The target has only one phenylalanine, and it sits exposed on a helix, next to an isoleucine and close to a run of acidic side chains. What should an antibody bring to a surface that is greasy in one spot and negatively charged in the next? The target is a hydrogenase formation chaperone of the HypC/HybG/HupF family, from a Chloroflexota bacterium; proteins of this family help assemble the metal centre of [NiFe] hydrogenases. The binder is an antibody Fv, a VH paired with a VL.

Everything below, structures and binding effects alike, is computed rather than observed, and whether any of these designs really binds is unknown.

Target sequence: MCRAEPREVLQLDDGRAQVLYDGEPRWVAANGMPALVPGDYVVVYAGEAIELMDRDEAEDILRFNAQLEQMLEEAST
Starting binder, VH then VL: VH: EVQLVQSGAELKKPGESLKISCKASGYFDPYDWIVWVRQMPGEGLEWMGSILPFFIRTRYSLSFEGRVTFSVDKSTTTAYLQWSSLKVSDSAIYYCARRHSLLLLYPDLDPWGQGTLVTVSS VL: DIVMTQSPSSLSASVGDRVTITCRASQSYSNGRNWYQQKPGKAPKVLIYAASNLQSGIPSRFSGSGSGSHFTLTISSLQPEDFATYYCQELGSRSTITFGQGTKVEIK

Folding the sequences together gives this model.
């Protein structure tokens, strides 16, 4: 099962949020989260921001996922 | 599935310390939180705070910060709730529950532990 | 902190009645609300998650709806086993959690 990853909000525009998606800016729907500001982390599902996440939690998850991805790449080579 | 089993009822006097537990049996996802909830006699549910066992992160509600301490034993996935000095007003049922942090969309606060009754009287 | 206000705080109804409980948040940070049922002497259990999704094993007479700051729980035909207290809970706001004050449902 694929795990969701937190995405940093870069900017907001008319019910949408621009997030970093693997280093590339991408717009997602954010109508259900009117209190978002740049610098927040969100969970994105099916093109929509669905949950706000605290920065320290998001950073822990991103760090752990990057370490896990590197381990899996090394095992497959 | 995961089950949360809490330690037994406690009868204490004011000023005593106390540590109660919530053990997760079965698989506990690294991104999931254990949540502590107080229910005073005849009252509603009151969030005390949460701990993320894998990363050892804590969040305290404003009402409970400085009043209690959360800790965890990662090897057994057992969360602890501690008081350094109990008051009569700490008499309540204390629940733990699992909260998903990152599983897609659903659900939250499931399962719940059975609760630990703490009675503090002089 | 978010203030969650449930309405009504208590109600009495007959078996077969339609019951509606509302929950209003002072601010909305997520796209859903959870609903819990608690019977005397028992731990709470989730009925509805993320505003409208019925938890596995919960009877279909329970339903949830709403978005933003206003959510409802409906019991379409009240049964004797539905005598309990019901709580709404705010989902996904900055790792904090807020419960409504509860709604006690009594069977006439």
């Amino acid at each position: 099962m694929c795990r969701a990853e937190p995405r940093e909000v870069l900017q907001l525009d008319d019910g949408r949020a621009q997030v970093l998606y693997d280093g590339e800016p991408r717009w997602v729907a954010a109508n259900g989260m009117p209190a978002l500001v740049p610098g927040d982390y969100v969970v994105v599902y099916a093109g929509e921001a669905i949950e706000l996440m605290d920065r320290d939690e998001a950073e822990d998850i991103l760090r752990f996922n990057a370490q896990l991805e590197q381990m899996l790449e090394e095992a497959s080579t | 599935e995961v089950q949360l089993v809490q330690s037994g009822a406690e009868l204490k006097k004011p000023g005593e310390s106390l540590k109660i537990s919530c053990k997760a049996s079965g698989y506990f996802d690294p991104y999931d939180w254990i949540v502590w909830v107080r229910q005073m006699p005849g009252e509603g549910l009151e969030w005390m705070g949460s701990i993320l066992p894998f990363f050892i992160r804590t969040r305290y509600s404003l009402s409970f910060e400085g009043r209690v301490t959360f800790s965890v034993d990662k090897s057994t996935t057992t969360a602890y709730l501690q008081w350094s000095s109990l008051k009569v007003s700490d008499s309540a049922i204390y629940y733990c529950a699992r909260r998903h942090s990152l599983l897609l969309l659903y659900p939250d606060l499931d399962p719940w532990g059975q609760g630990t009754l703490v009675t503090v009287s002089s | 902190d978010i203030v969650m206000t449930q309405s009504p705080s208590s109600l009495s109804a007959s078996v077969g009645d339609r019951v509606t409980i509302t929950c209003r948040a002072s601010q909305s940070y997520s796209n859903g609300r959870n609903w819990y049922q608690q019977k005397p002497g028992k731990a709470p259990k989730v009925l509805i998650y993320a505003a409208s999704n019925l938890q596995s094993g919960i009877p279909s007479r329970f339903s949830g709806s709403g978005s933003g700051s206003h959510f409802t729980l409906t019991i379409s035909s009240l049964q004797p086993e539905d005598f309990a207290t019901y709580y709404c809970q705010e989902l996904g706001s900055r790792s904090t959690i807020t419960f409504g004050q509860g709604t006690k449902v009594e069977i006439k």

Residues are numbered sequentially along each chain. The phenylalanine is F64. It shares its helix with D56, E57, D60 and I61. Beside the helix lie a strand region, V43 to M53, and a loop carrying R3, A4 and P6. In the starting model, VH covers the helix and the loop, while VL reaches toward E57 and the strand. Each design below is compared with the parent sequence, meaning the best design so far.

We begin in VL. S28, in CDR-L1, only grazes G32 and P34. In CDR-L3, S93 has no steady contact, and S95 hydrogen-bonds E57. I would be grateful to learn whether the VL S28L/S93Y/S95N variant is expected to keep, gain or lose binding to the target.

Result: Likely to gain binding, so all three mutations enter the parent sequence. Y93 now rests against P34, N95 keeps the bond to E57, and L28 still only grazes G32. Nearby, R94 forms a salt bridge with D54. A plausible reason is that the tyrosine offers an aromatic surface where serine had little to give, though the three mutations are not separated.

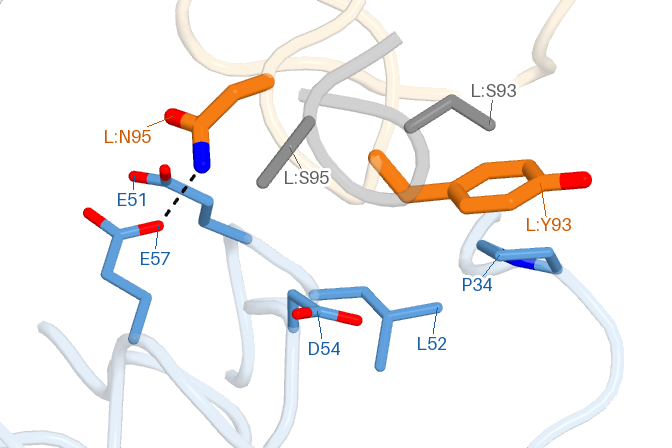
Close-up of VL S93Y and S95N, with old side chains gray, new ones orange, and target residues P34, E51, L52, D54 and E57 blue. Throughout, dashed lines are the polar contacts of just the one model drawn; the text follows the consensus of the predictions, so the two can differ.

Now CDR-H3. L102 packs against A4, P6, M53 and I61 and pairs with A4 backbone to backbone; L104 lies against A4 and Y45. Both are greasy and both are in contact. Would VH L102M/L104K be a gain or a loss for binding to the target?

Result: A gain, by prediction, and both mutations are carried forward. The binder shifts in the model. M102 keeps only M53, K104 has no steady contact, and neighbouring L103 moves onto M53. The contacts do not clearly explain the improvement; perhaps a charged lysine is simply comfortable facing water.

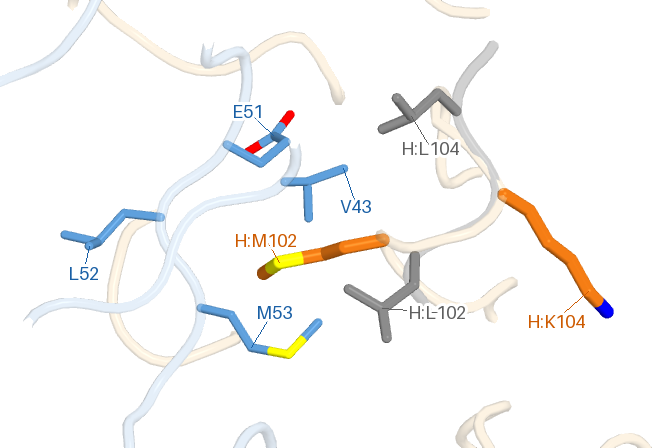
Close-up of VH L102M and L104K, with the old binder laid onto the new pose, near V43, E51, L52 and M53.

Next, three side chains are cut back. VH W33, in CDR-H1, packs on E57 and hydrogen-bonds it. VH L103 now nestles among A4, E5, P6, M53 and I61. VL Y29, in CDR-L1, covers P34. Is binding to the target worse or better with VH W33G/L103P and VL Y29G?

Result: Much worse, according to the prediction, and the parent sequence stands. The model cannot place this binder reliably, so there are no new contacts to read. Glycine has no side chain to offer, which probably hurts, but the share of each mutation is unknown.

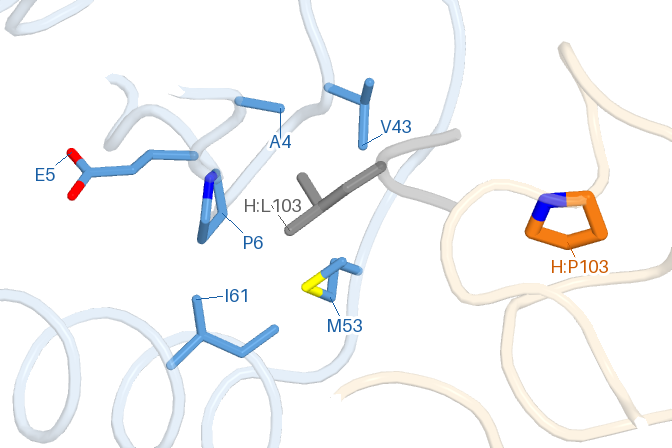
Close-up of VH L103P, laid onto the earlier design's pose, near A4, E5, P6, V43, M53 and I61.

W33 and Y29 return with gentler replacements, joined by VL N31. That asparagine's side chain hydrogen-bonds the backbone of I50, and its own backbone bonds E51. I would be grateful to learn whether the VH W33Q and VL Y29M/N31I variant is expected to keep, gain or lose binding to the target.

Result: Likely to lose binding, so the parent sequence is kept. Q33 merely grazes E57, M29 has no steady contact, and I31 packs on E48 and I50. The pose shifts: VH R99 gains a salt bridge with E51, while L105 lets go of Y45. One likely cost is that isoleucine's side chain cannot hydrogen-bond as asparagine's does.

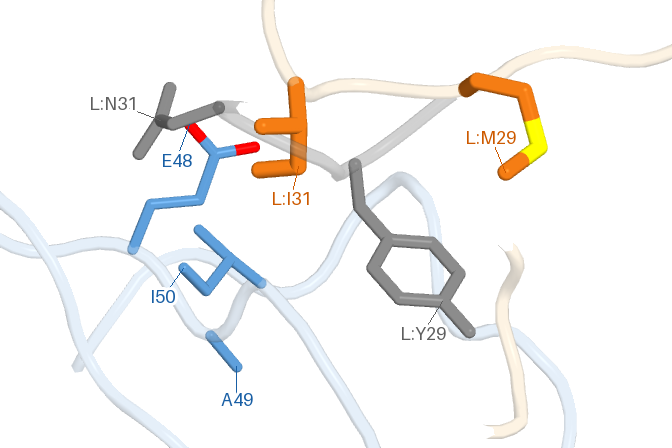
Close-up of VL N31I and Y29M, with the old binder laid onto the new pose, near E48, A49 and I50.

We turn to the helix. VH F55, in CDR-H2, packs on D60, I61 and F64. In VL, S30 sits at the edge of E51, and N31 makes the bonds just described. Would VH F55A with VL S30D/N31L be a gain or a loss for binding to the target?

Result: A loss, and a large one by prediction; nothing is carried forward. No dependable pose emerges. Alanine is too small to replace the phenylalanine's broad greasy face, which may be part of the cause, but the VL mutations could matter as well.

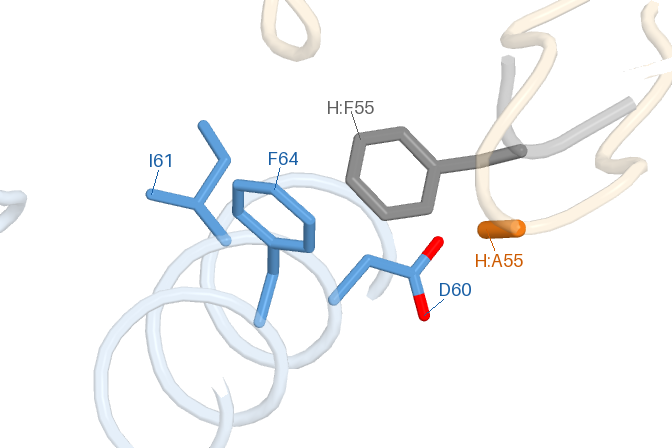
Close-up of VH F55A near D60, I61 and F64.

What of the strand side? VH L105 packs on Y45, VL N31 bonds I50 and E51, and VL Y93 now lies on L52. Is binding to the target worse or better with VH L105Y and VL N31D/Y93L?

Result: Far worse, the model predicts, and the parent sequence is unchanged. Again the binder finds no reliable placement. D31 would bring a negative charge close to E51, a probable source of repulsion, though this design cannot isolate it.

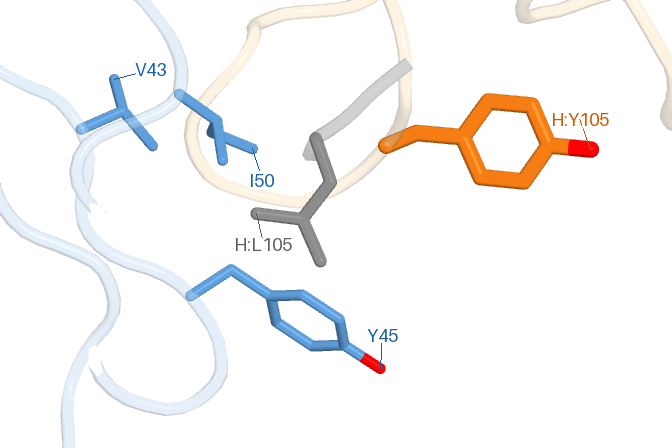
Close-up of VH L105Y, laid onto the earlier design's pose, near V43, Y45 and I50.

Back in CDR-H2, L52 just reaches E57, and F54 packs on F64, aromatic against aromatic. VL N31 is tested once more. I would be grateful to learn whether the VH L52M/F54V and VL N31S variant is expected to keep, gain or lose binding to the target.

Result: Likely to lose binding, and heavily, so the parent sequence stays. Here we do have contacts to read. M52 behaves like L52, V54 has no steady contact, and S31 bonds E51 but no longer I50. VH P30 moves onto F64. Valine is smaller and not aromatic, which probably explains why F64 loses its partner at position 54.

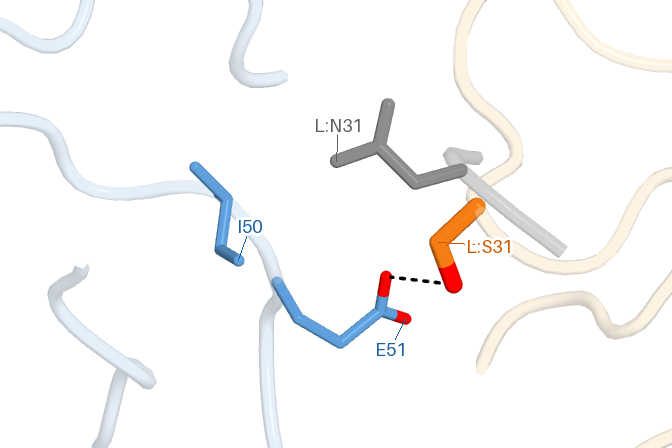
Close-up of VL N31S near I50 and E51.

Suppose a charge goes into the greasy part of CDR-H3. M102 packs on M53. In VL, Y93 lies on L52 and R94 on D54. Would VH M102D with VL Y93L/R94K be a gain or a loss for binding to the target?

Result: A loss, predicted to be large; the parent sequence remains. No trustworthy pose is found. An aspartate facing a methionine gives up greasy contact for a charge with no partner there, a likely penalty, although two VL mutations accompany it.

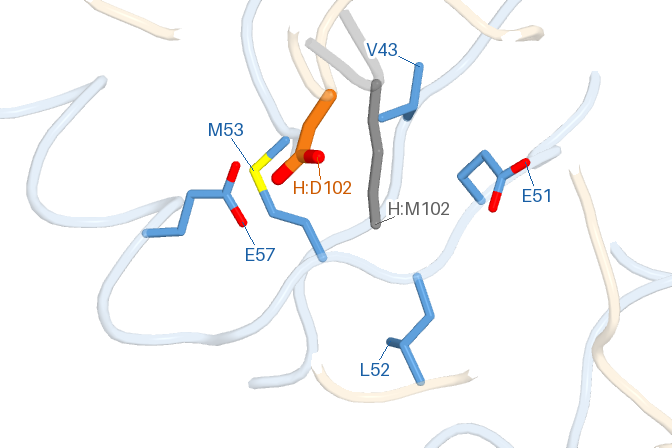
Close-up of VH M102D, laid onto the earlier design's pose, near V43, E51, L52, M53 and E57.

VH Y31 does two jobs: it packs on I61 and F64, and it hydrogen-bonds N65. VL Y29 covers P34. Is binding to the target worse or better with VH Y31E and VL Y29R?

Result: Worse, by prediction, and the parent sequence holds. E31 still touches I61 but gives up F64 and N65. R29 trades P34 for a hydrogen bond to the backbone of I50, and P30 settles on F64. The lost aromatic ring at position 31 is a reasonable suspect.

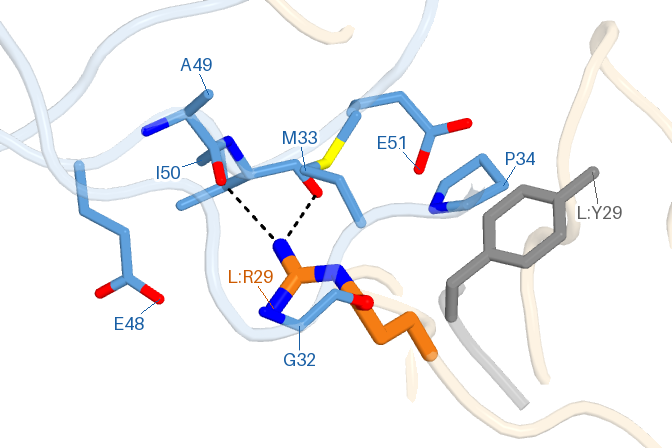
Close-up of VL Y29R near G32, M33, P34, E48, A49, I50 and E51.

What if position 31 keeps its ring and loses only the hydroxyl? Alongside, F55, the residue on D60, I61 and F64, becomes polar. I would be grateful to learn whether the VH Y31F/F55Q variant is expected to keep, gain or lose binding to the target.

Result: Likely to lose binding, by a wide margin; neither mutation is kept. The binder has no settled position in the model. Phenylalanine cannot make tyrosine's hydrogen bond to N65, and glutamine is a poor match for greasy I61 and F64. Either change could contribute.

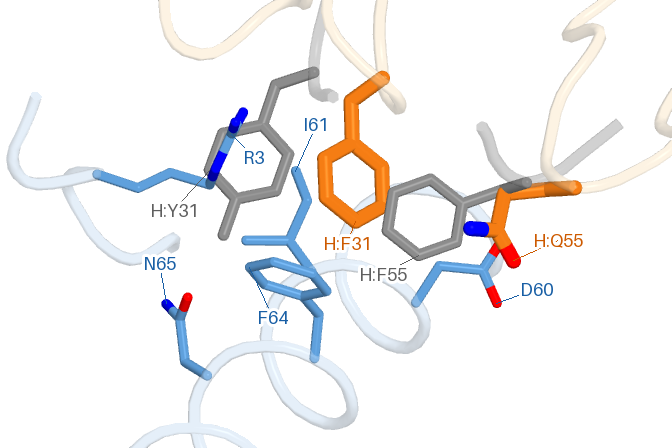
Close-up of VH Y31F and F55Q near R3, D60, I61, F64 and N65.

Does more bulk help in CDR-H3? L103 sits among A4, E5, P6, M53 and I61, while Y106 only brushes Y45. Would VH L103F/Y106E be a gain or a loss for binding to the target?

Result: A loss, and a severe one in the prediction, so the parent sequence is retained. The pose is not dependable. Phenylalanine is as greasy as leucine but larger, so the space around position 103 may be too tight for it; the effect of Y106E is not separated.

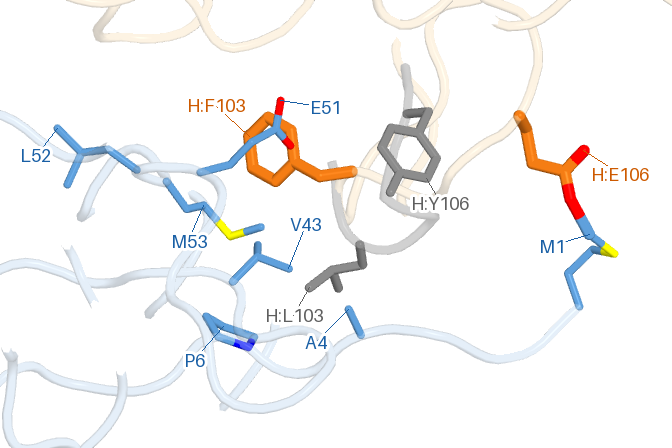
Close-up of VH L103F and Y106E near M1, A4, P6, V43, E51, L52 and M53.

Now F55 and L103 both turn polar, and VL Y93, on L52, loses its hydroxyl. Is binding to the target worse or better with VH F55S/L103N and VL Y93F?

Result: Much worse, as modelled; the parent sequence does not change. No credible placement is available. Two small polar side chains replace two greasy ones facing a largely greasy patch, which plausibly accounts for much of the damage.

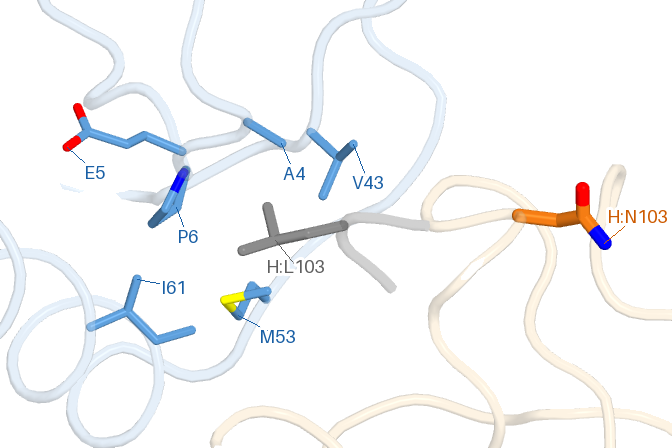
Close-up of VH L103N, laid onto the earlier design's pose, near A4, E5, P6, V43, M53 and I61.

Consider the arginines. VH R99 hovers near E57, and VL R94 packs on D54. VL S30 is still at the edge of E51. I would be grateful to learn whether the VH R99L and VL S30N/R94P variant is expected to keep, gain or lose binding to the target.

Result: Likely to lose binding, and strongly, so the parent sequence stays. The model gives no firm pose. Two positive charges vanish beside an acidic surface, a possible reason, but we cannot tell which mutation matters.

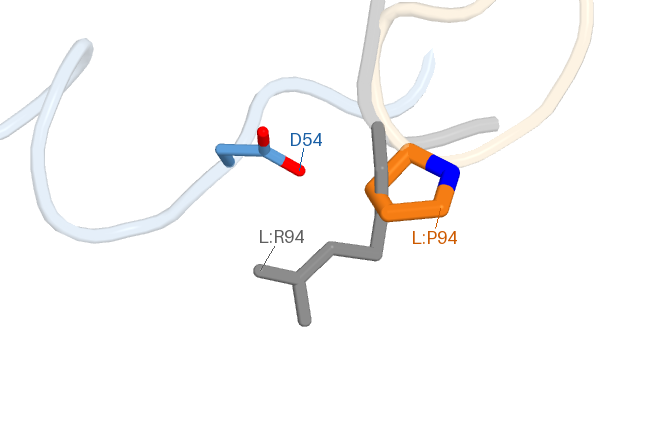
Close-up of VL R94P, laid onto the earlier design's pose, near D54.

Let us trim VL instead. L28 has no steady contact, Y93 packs on L52, and N95 hydrogen-bonds both D54 and E57. Would VL L28S/Y93G/N95S be a gain or a loss for binding to the target?

Result: A loss, predicted to be large; all three mutations are dropped. S28 and G93 make only fleeting contacts, and S95 keeps E57 but not D54. R99 and R94 find new salt bridges, with E57 and D40, yet these do not rescue the prediction. The missing tyrosine ring may be one cause.

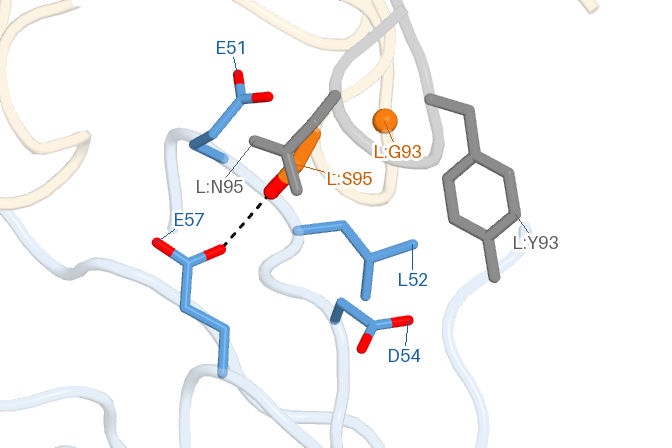
Close-up of VL N95S and Y93G near E51, L52, D54 and E57.

Position 95 can also take a charge. Beside it, VH L52 just reaches E57 and L105 packs on Y45. Is binding to the target worse or better with VH L52I/L105R and VL N95D?

Result: Worse, the prediction says, and the parent sequence stands. I52 does pack on E57, but R105 has no steady contact, and D95 brings a negative charge up to negative E57. That repulsion is a likely contributor, together with the lost contact at Y45.

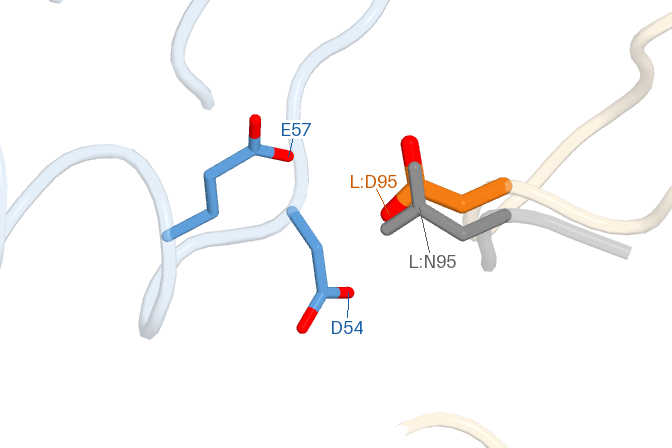
Close-up of VL N95D near D54 and E57.

Here Y93G and N95S come back, this time with VH M102, the residue on M53, returned to leucine. I would be grateful to learn whether the VH M102L and VL Y93G/N95S variant is expected to keep, gain or lose binding to the target.

Result: Likely to keep it, with little change either way, so the parent sequence is not replaced. L102 packs on E51 and M53, G93 has no steady contact, and S95 barely reaches D54 and E57. R99 gains a salt bridge with E57. Why the same VL pair fares so differently here is not clear from the contacts.

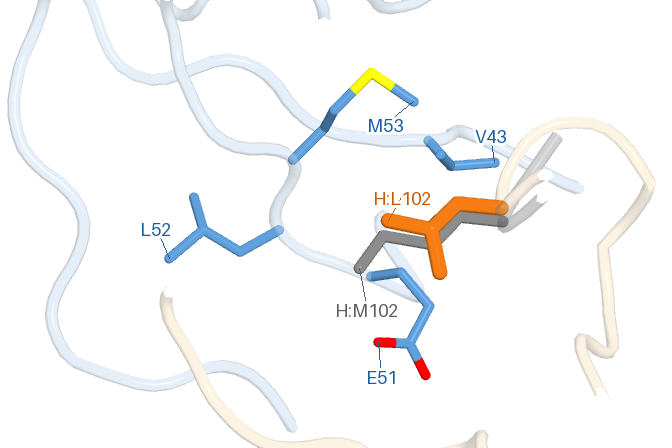
Close-up of VH M102L near V43, E51, L52 and M53.

R94P also returns, in new company. VL R94 packs on D54, while VH P30 and VL L28 have no steady contact. Would VH P30V with VL L28S/R94P be a gain or a loss for binding to the target?

Result: A gain, by prediction, and all three mutations join the parent sequence. V30 just touches F64, S28 stays free, and P94 still packs on D54. Y93 now reaches M53 and D54 too. That broader tyrosine contact may help, but no single mutation can claim the gain.

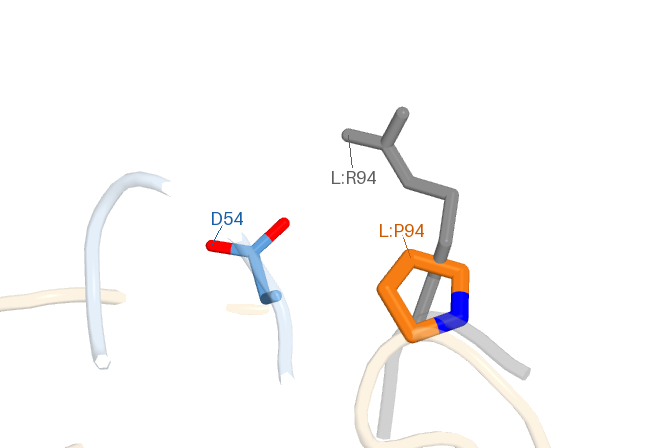
Close-up of VL R94P near D54.

Finally, CDR-H2 is altered at three places. F54 packs on F64; F55 on D60, I61 and F64; and R57 packs on D56 and forms salt bridges with D56 and D60. Is binding to the target worse or better with VH F54Y/F55A/R57K?

Result: Far worse, in the prediction, and the parent sequence survives. No reliable pose appears. Lysine keeps the positive charge of R57, so lost charge is not the obvious explanation; the smaller alanine at 55 is a likelier one, though not proven.

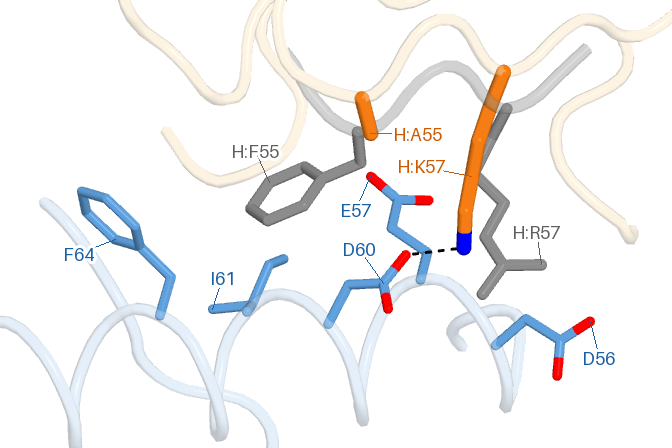
Close-up of VH R57K and F55A near D56, E57, D60, I61 and F64.

The best design overall is therefore the parent sequence as it now stands. It differs from the start by VH P30V/L102M/L104K and VL S93Y/R94P/S95N, with VL position 28 back to serine, and its predicted binding is far better than the start's.

Best design, VH then VL: VH: EVQLVQSGAELKKPGESLKISCKASGYFDVYDWIVWVRQMPGEGLEWMGSILPFFIRTRYSLSFEGRVTFSVDKSTTTAYLQWSSLKVSDSAIYYCARRHSMLKLYPDLDPWGQGTLVTVSS VL: DIVMTQSPSSLSASVGDRVTITCRASQSYSNGRNWYQQKPGKAPKVLIYAASNLQSGIPSRFSGSGSGSHFTLTISSLQPEDFATYYCQELGYPNTITFGQGTKVEIK

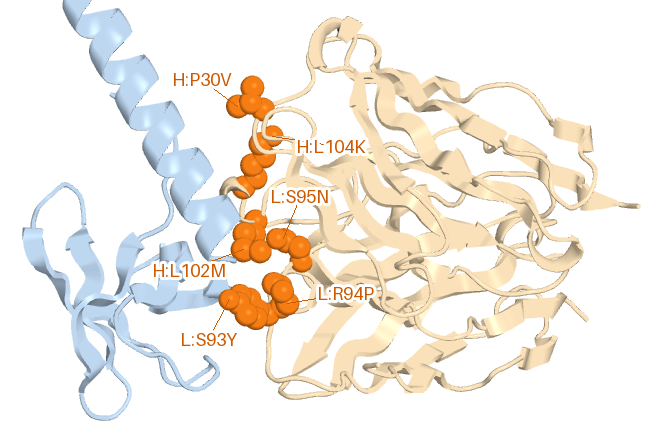
The whole final complex, with the target pale blue, the binder pale orange, and the side chains that differ from the start shown as orange spheres.

So what does this target want from a binder? Around F64 and I61, the predictions favor aromatic side chains: VH F54, F55 and Y31. Every replacement tried at these positions comes out worse, though always in company. Y31 seems to need both its ring and its hydroxyl. W33 is best left as tryptophan against E57, and R57 as arginine between D56 and D60.

Near A4, P6 and M53, VH 103 favors leucine; proline, phenylalanine and asparagine all accompany large predicted losses. Position 102 accepts methionine or leucine, but aspartate coincides with a large loss. Leucine at 105 suits Y45 better than the tyrosine or arginine designs do.

In VL, asparagine at 31 is favored for its bonds to I50 and E51, and no substitute matches it. Tyrosine at 93 looks useful but not indispensable, since glycine is tolerated once. Asparagine at 95 suits E57. Proline at 94 depends on its company, appearing in both a loss and a gain.

Above all, avoid placing new acidic side chains near E51, D54 and E57, and avoid small or polar replacements where the binder meets F64 and I61.